# Side-chain preferences of an antibody Fv against a SpoVG family protein

The target is a bacterial SpoVG family protein, or possibly one domain of it. Its site consists mostly of strands and loops, with aromatic and aliphatic side chains bordered by charged ones.

Target sequence: MDWKVEIKKFYPFMLKMKNAILLGYADVVIDNLIEVRGIKLLKKDNGGVFILPPSVQTKEGTFSEVVKFVNLKLREKVRKTLSEYYKENYGNL

Starting Fv: VH: QVQLVQSGAEVKKPGSSVKVSCKASGYTFTTYAISWVRQAPGQGLEWIGGIILILNKLNYNAKFQGRVTITVDKSTTTAYMELSSLRSEDTAVYFCARSVAVISPALLDVWGQGTTVTVSS VL: DIQMTQSPSSLSASVGDRVTITCKASQSIRPFLAWYQQKPGKAPKFLIYAAEFVHSGVPDRFSGSGSGTDFTLTISSLQPEDFATYFCQQFLSDTVTFGQGTKLEIK

Here is the predicted structure of the unmutated complex.
């Protein structure tokens, strides 16, 4: 499956959290079919970059994903697209 | 430690100008934005403007456009805010603050101690 | 410009109370809202970013929620040191807009 992932908007941050650095939020369009808004781009202490899908807080105080990337190849394409975008635009940080 | 240290209190006459300095230390100065925020006695927070150092871009609150100048000296890691044509309404505490939103002057995680500017005749 | 309106403007509460402060934006700001605490004579202190993420060193009794235009700051069990003025602030745009503040006083 050859996915087209386009970044519609990126909101960069450098917020240190307990176990990671929040690098930003992204809105992406997949195959010109679906827009996923608020994907988080994070960096672990070991330098690994990962994404978290958009989520909402439940009444119990936990977080529930409103989008889930069940296809692992698509998830990796989104992660790689965002990681490369961040490096190219903010990599001197 | 990340620190912003501001210049001392100022007493000014109406029609004059004030220039407040903000010395940054403990971090890479050019990575983060700097904002200026004021607070009149008993009042809320009012953003004056900021500079996004990574983009070398100035943003001003329209209310202050034409009266405020924000500058930086990268060699001394110091930001400045100069407000001209002072009025009694400009009496306030002026804060500098560092933004952690890389291309935005918002999300102010570290604040200077404040500089009191009093405008009276 | 994006207008930020807080309510209430002030409130009185007792130690141990659960307190909720609201902030409304004039248009959707997604979750791009921050909360600050300010004590008299002091600079503001950053509490919460992106509506819900509590900043390092902030007590567990502080939480935030909301998305779009309606946001809340909640203090689950009020402590003596929590009496302060609280400000919300949008960070969607490249200008900075604060709410007018909510003063939390001891009853």
């Amino acid at each position: 499956m050859d996915w087209k992932v386009e970044i519609k908007k990126f909101y960069p941050f450098m917020l240190k959290m307990k176990n990671a650095i929040l690098l930003g939020y992204a809105d992406v369009v997949i195959d010109n079919l679906i827009e996923v808004r608020g994907i988080k781009l994070l960096k672990k202490d070991n330098g690994g970059v990962f994404i978290l899908p958009p989520s909402v807080q439940t009444k119990e105080g936990t977080f529930s994903e409103v989008v889930k990337f069940v296809n692992l190849k698509l998830r990796e394409k989104v992660r790689k697209t965002l990681s490369e975008y961040y490096k190219e635009n903010y990599g001197n940080l | 430690q990340v620190q912003l240290v501001q210049s001392g209190a100022e007493v000014k006459k109406p029609g004059s100008s004030v220039k407040v300095s903000c010395k940054a230390s403990g971090y890479t100065f050019t990575t983060y934005a700097i904002s200026w925020v004021r607070q009149a006695p008993g009042q809320g927070l009012e953003w004056i403007g900021g500079i996004i150092l990574i983009l070398n871009k100035l943003n001003y609150n329209a209310k202050f456009q034409g009266r405020v100048t924000i500058t930086v000296d990268k060699s001394t890691t110091t930001a400045y805010m100069e407000l001209s044509s002072l009025r009694s309404e400009d009496t306030a505490v002026y804060f500098c603050a560092r933004s952690v939103a890389v291309i935005s002057p918002a999300l102010l995680d570290v604040w200077g101690q404040g500089t009191t500017v009093t405008v009276s005749s | 410009d994006i207008q930020m309106t807080q309510s209430p403007s002030s409130l009185s509460a007792s130690v141990g109370d659960r307190v909720t402060i609201t902030c409304k934006a004039s248009q959707s700001i997604r979750p791009f809202l921050a909360w600050y605490q300010q004590k008299p004579g002091k600079a503001p202190k950053f509490l919460i970013y992106a509506a819900e993420f509590v900043h390092s060193g902030v007590p567990d009794r502080f939480s935030g929620s909301g998305s779009g235009t309606d946001f809340t700051l909640t203090i689950s069990s009020l402590q003596p040191e929590d009496f302060a003025t609280y400000f919300c602030q949008q960070f969607l745009s490249d200008t900075v807009t604060f709410g007018q503040g909510t003063k939390l006083e001891i009853k």

All structures and outcomes here are computed predictions, untested by experiment. Binder residues carry the prefix H: (heavy chain) or L: (light chain), and target residues have none. Numbering is sequential along each chain and follows no antibody scheme.

## Light-chain loops and CDR-H3

As a variant of the starting design, the first incumbent, L:R30Y is predicted to be a much weaker binder. In CDR-L1, L:Arg30 forms a salt bridge with Asp27 and lies against Arg37 despite their like charges. Tyrosine cannot supply that bridge, which may explain the loss, although the variant has no reliable pose to inspect.

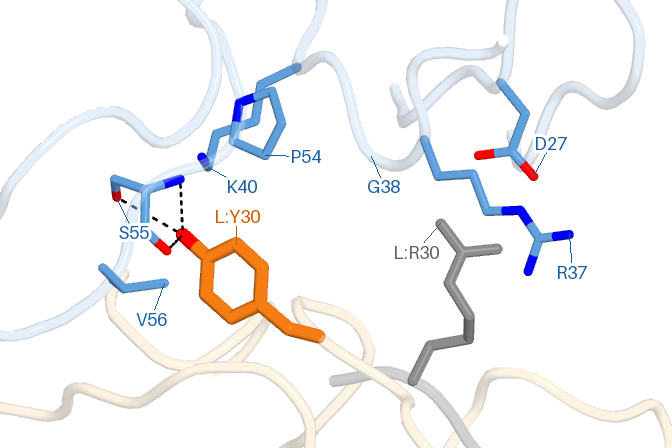
L:R30Y near Asp27, Arg37 and Lys40, with the old side chain gray, the new one orange and target residues blue. Here and below, any dashes link polar atoms that lie close in one sampled model; the text follows the consensus of the predictions, so the two can differ.

Bearing H:A101I, H:I103Y and L:F53T, the binder is expected to bind far less strongly. In the incumbent's CDR-H3, H:Ala101 grazes Pro12 and Phe13 and H:Ile103 rests on Pro12, while L:Phe53 in CDR-L2 meets Met17 and Lys40. Added bulk or the lost ring could be responsible, but the variant cannot be placed with confidence.

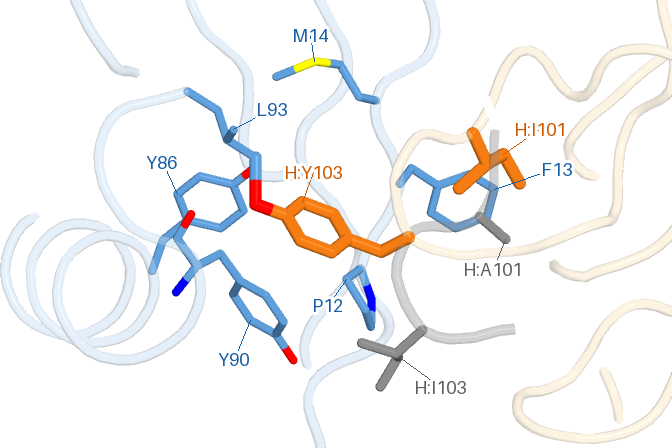
H:I103Y and H:A101I near Pro12, Phe13, Met14 and Tyr90.

L:F32Y is predicted to leave the binder holding the target less tightly. L:Phe32 of CDR-L1 sits among Tyr11, Phe13 and Tyr25. A hydroxyl may be costly to bury in this aromatic cluster, though the new geometry is uncertain.

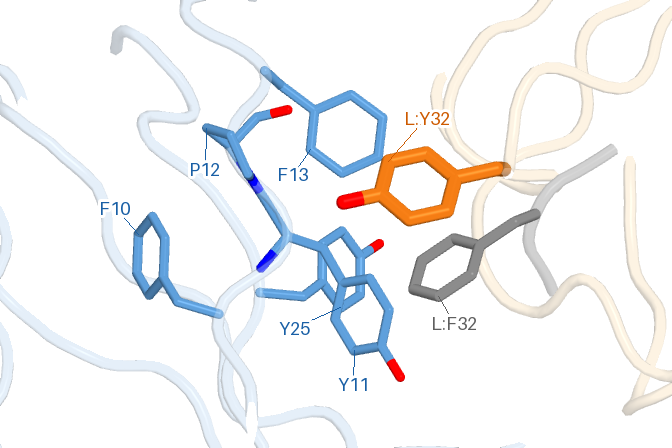
L:F32Y with Tyr11, Phe13 and Tyr25.

Relative to the incumbent, L:E52G hardly alters the computed association. L:Glu52 in CDR-L2 leans on Phe63, whereas glycine only brushes Gln57 and Phe63. The glutamate apparently contributes little in this pose, and the starting design stays.

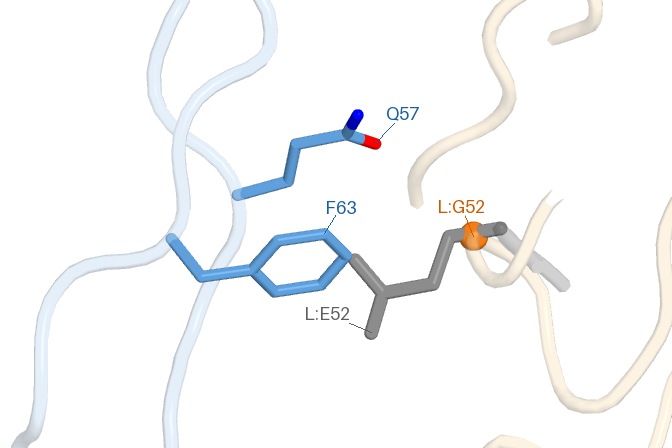
L:E52G beside Gln57 and Phe63.

## CDR-H3 and the flanking light-chain contacts

For H:I103L, predicted binding improves greatly, and the variant becomes the incumbent. Isoleucine contacts only Pro12, but leucine reaches Pro12, Phe13, Met14, Tyr90 and Leu93 and forms a backbone hydrogen bond with Phe13. Moving the side-chain branch away from the backbone plausibly lets the loop settle into this hydrophobic patch.

Neighboring contacts shift too. H:Val102 gains a backbone hydrogen bond with Phe13, H:Leu55 meets Tyr90, and H:Ala101 touches Leu15 as the framework residue L:Tyr49 leaves it.

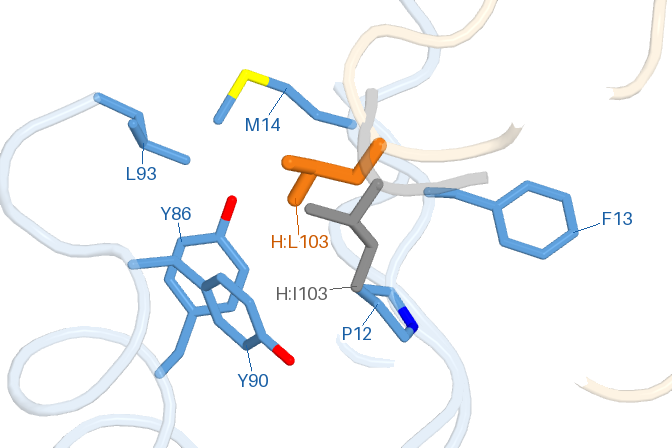
H:I103L with Pro12, Phe13, Met14, Tyr90 and Leu93, the old binder overlaid on the new pose.

The variant with H:V102Q, L:R30Q and L:E52Q is a weaker predicted binder. H:Gln102 keeps the backbone bonds to Phe13 and Met14, but L:Gln30 loses Asp27 and Arg37. In the incumbent's pose, L:Glu52 hydrogen-bonds to Tyr25 and pairs with Lys40, whereas glutamine turns to Gln57 and Phe63. Removing two salt bridges is a likely cause.

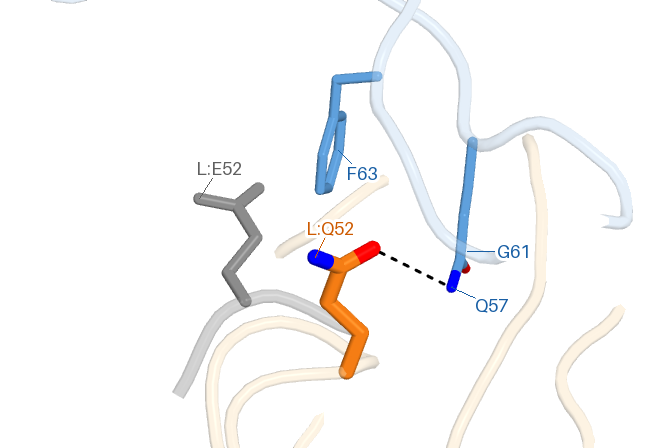
L:E52Q with Gln57, Gly61 and Phe63, the old binder overlaid on the new pose.

With H:V100M, L:P31I and L:F53L, the binder is modelled as binding less strongly. H:Met100 still contacts Leu15, and L:Ile31 still contacts Tyr25. L:Leu53, however, gives up the ring's contact with Leu15 and only skims Met17, while L:Tyr49 and L:Glu52 lose their hydrogen bonds to Tyr25. This suggests a loosening around CDR-L2 that cannot be assigned to one edit.

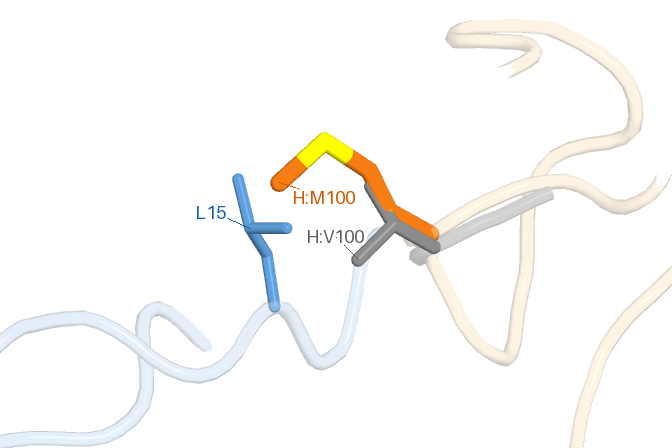
H:V100M beside Leu15.

Applied to this incumbent, L:R30Y is expected to leave the binder attached far less tightly. Tyrosine hydrogen-bonds to the backbone of Ser55, apparently a poor exchange for arginine's contacts with Asp27 and Arg37. L:Tyr49 also loses Phe13 and Tyr25.

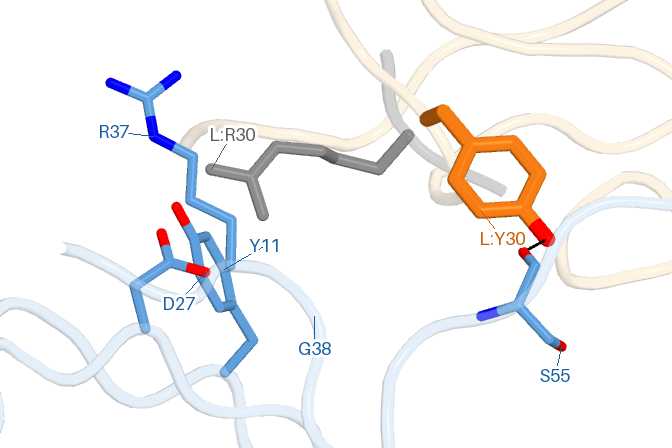
L:R30Y with Asp27, Arg37 and Ser55.

Relative to the incumbent, H:V102K, L:P31G and L:F53Y strengthen the predicted association, and all three are carried forward. Lysine preserves valine's backbone bonds and its packing against Met14. Glycine gives up proline's contact with Tyr25, L:Tyr53 reaches Met17 as well as Leu15, and H:Ala101 gains Phe13. The broader packing may help, but no edit can be credited alone.

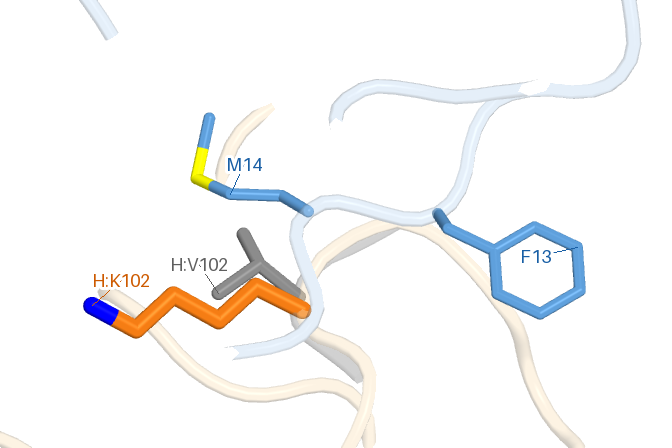
H:V102K beside Phe13 and Met14.

For H:L103I, H:S104T and L:Y53R, computed binding worsens sharply. H:Ile103 keeps its backbone bond but loses Tyr86, Tyr90 and Leu93, while H:Thr104 presses on Phe13, which serine only grazes. L:Arg53 leaves Leu15 and Met17 for Phe63 and brings a positive charge near Lys40. Both lost hydrophobic contact and repulsion could contribute.

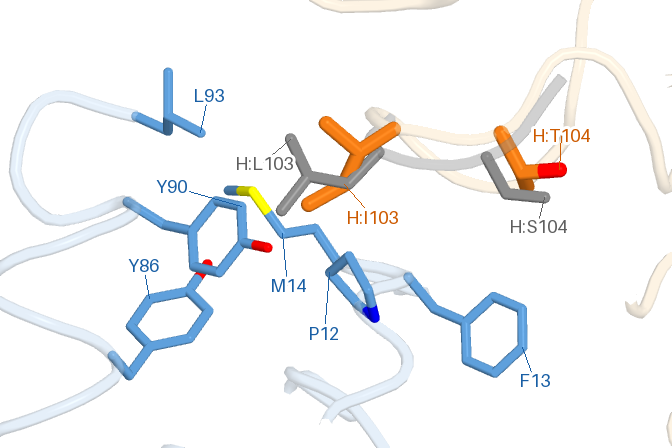
H:L103I and H:S104T with Phe13, Tyr86, Tyr90 and Leu93.

As a variant of the incumbent, H:V100L is predicted to be about equally effective and is not retained. Both side chains rest against Leu15, so the extra carbon seems to add nothing useful.

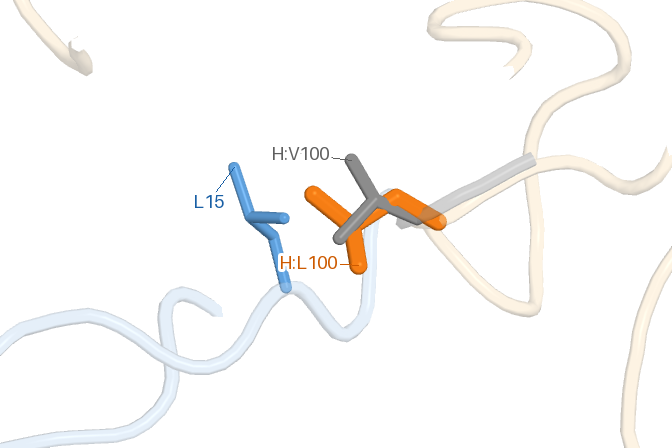
H:V100L beside Leu15.

## CDR-L1 and the target strands

Bearing L:R30Y, now next to L:Gly31, the binder is expected to bind less strongly. Tyrosine maintains the packing against Arg37 but lacks the salt bridge to Asp27. With no contact changes elsewhere, this points to the value of the charge pair.

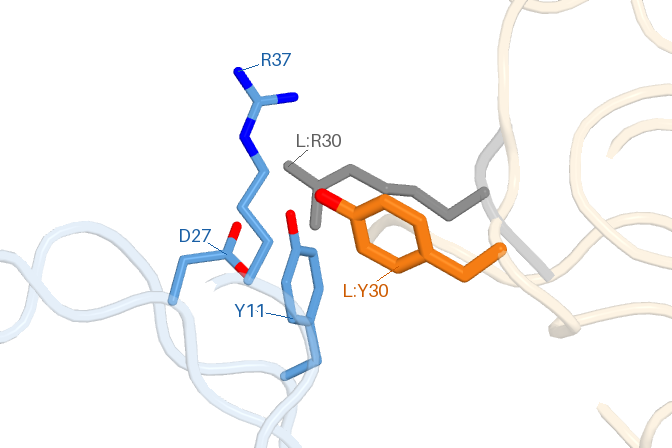
L:R30Y with Tyr11, Asp27 and Arg37.

L:F32M leaves the binder with a looser predicted hold. Methionine retains Tyr11 and Tyr25 but loses Phe13, suggesting that a flexible chain fills the cluster less well than a flat ring. New contacts from H:Ser104 to Phe13 and L:Ser67 to Val56 apparently do not compensate.

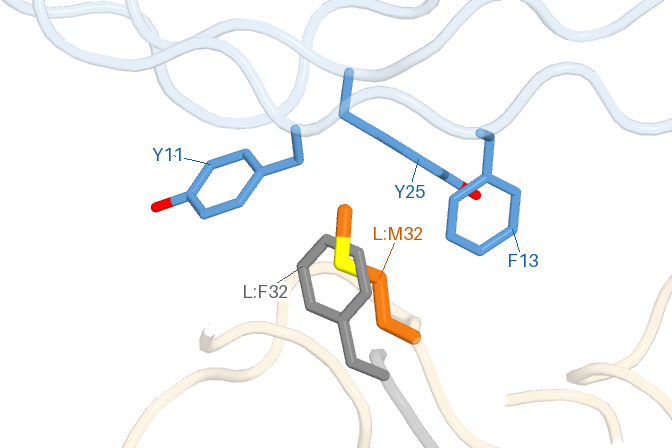
L:F32M with Tyr11, Phe13 and Tyr25.

## The CDR-H3 backbone pairing and surrounding loops

Relative to the incumbent, H:A101W, H:K102Y and H:S104W greatly weaken the modelled association. H:Ala101 fits against Phe13 and Leu15, H:Lys102 pairs with the target backbone, and H:Ser104 skims Pro12 and Phe13. Three large rings may overcrowd this segment, but no dependable pose emerges to confirm it.

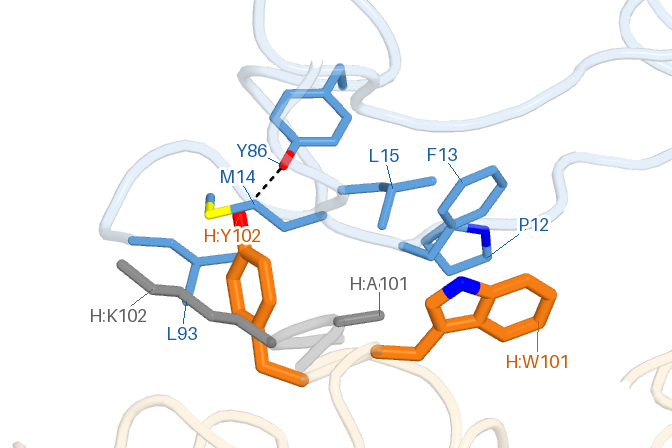
H:A101W and H:K102Y near Pro12, Phe13, Met14 and Leu15.

For H:K102V, L:E52D and L:L92D, predicted binding falls steeply, and the variant's placement is unresolved. Valine supports the backbone pairing in the preceding incumbent, so suspicion falls on the light chain. Aspartate may be too short to keep the links from L:Glu52 to Tyr25 and Lys40, and in CDR-L3 it puts a charge where L:Leu92 meets Tyr11.

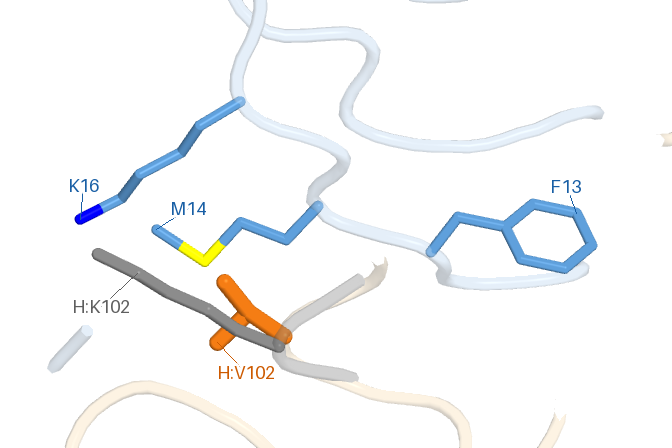
H:K102V near Phe13, Met14 and Lys16.

The variant with H:K102A, L:I29V and L:R30G is a much weaker predicted binder. H:Ala102 retains the backbone bonds and Met14 packing, and neither L:Ile29 nor L:Val29 steadily touches the target. Glycine loses both Asp27 and Arg37, the likeliest cause, although the edits are not separated.

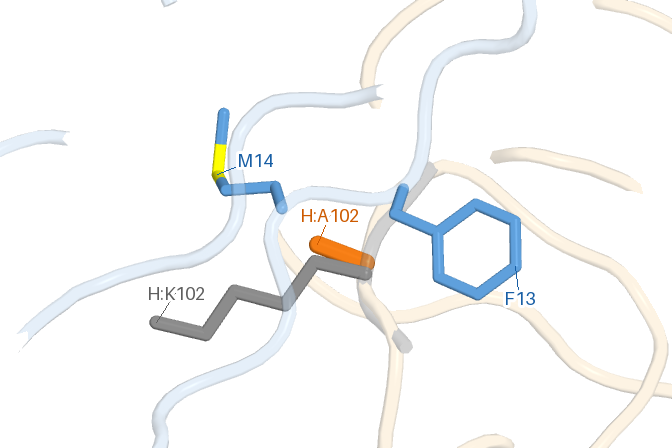
H:K102A beside Phe13 and Met14.

Carrying H:I54L, H:K102L and L:R30Y, the binder is computed to bind less strongly. H:Leu54 in CDR-H2 keeps Leu93, and H:Leu102 keeps the backbone pairing. L:Tyr30 lies against Tyr25, Arg37 and Gly38 and hydrogen-bonds to Asp27, perhaps an incomplete substitute for the salt bridge. Contacts from H:Leu103 to Tyr86, L:Phe32 to Tyr11 and L:Tyr49 to Phe13 also disappear.

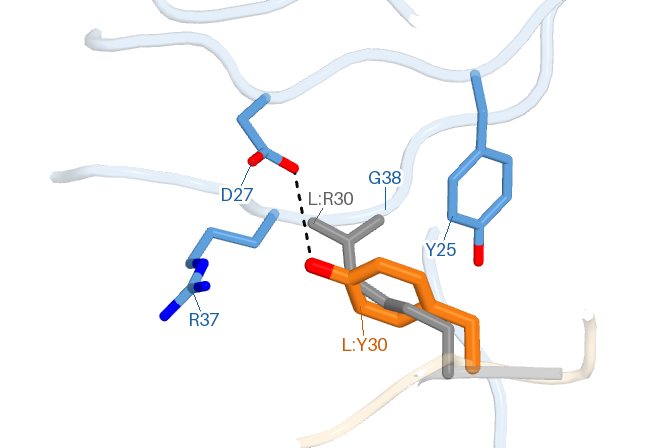
L:R30Y with Tyr25, Asp27, Arg37 and Gly38, the old binder overlaid on the new pose.

H:S104Y, L:R30S and L:Y53V are expected to leave the binder gripping far less tightly. They add bulk near Pro12 and Phe13, remove the charged partner of Asp27, and replace the ring covering Leu15 and Met17. Any of these could matter, and there is no trustworthy pose to distinguish them.

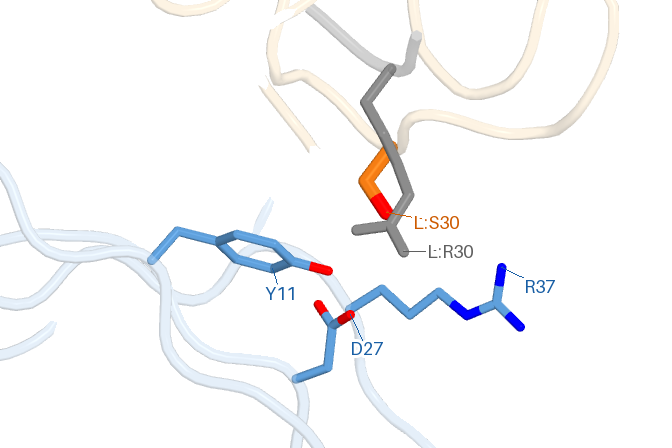
L:R30S near Tyr11, Asp27 and Arg37.

## The whole interface

The best design carries H:I103L, H:V102K, L:P31G and L:F53Y. It is predicted to bind far better than the starting Fv, and its interface is modelled with confidence.

Final Fv: VH: QVQLVQSGAEVKKPGSSVKVSCKASGYTFTTYAISWVRQAPGQGLEWIGGIILILNKLNYNAKFQGRVTITVDKSTTTAYMELSSLRSEDTAVYFCARSVAKLSPALLDVWGQGTTVTVSS VL: DIQMTQSPSSLSASVGDRVTITCKASQSIRGFLAWYQQKPGKAPKFLIYAAEYVHSGVPDRFSGSGSGTDFTLTISSLQPEDFATYFCQQFLSDTVTFGQGTKLEIK

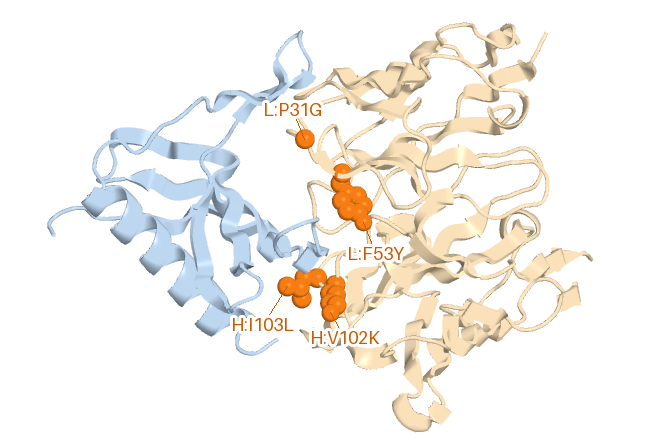
The final complex, with the target pale blue, the binder pale orange and side chains that differ from the start as orange spheres.

The predictions favor a CDR-H3 that pairs its backbone with Phe13 and Met14 and extends H:Leu103 toward Tyr86, Tyr90 and Leu93. Leucine in place of isoleucine here is the only gain traced to a single edit. The pairing at H:102 survives several different side chains, and H:100 accepts valine or leucine against Leu15.

On the light chain, they favor L:Arg30 opposite Asp27 and L:Phe32 among Tyr11, Phe13 and Tyr25. Combined edits also suggest, less firmly, an aromatic ring at L:53, glutamate at L:52 facing Tyr25 and Lys40, and a hydrophobic residue at L:92.

The changes to avoid are removing the charge at L:30 and placing tyrosine or methionine at L:32. Bulky residues at H:101 or H:104 and a positive charge at L:53 also warrant caution, as they appear only in combinations predicted to bind far worse.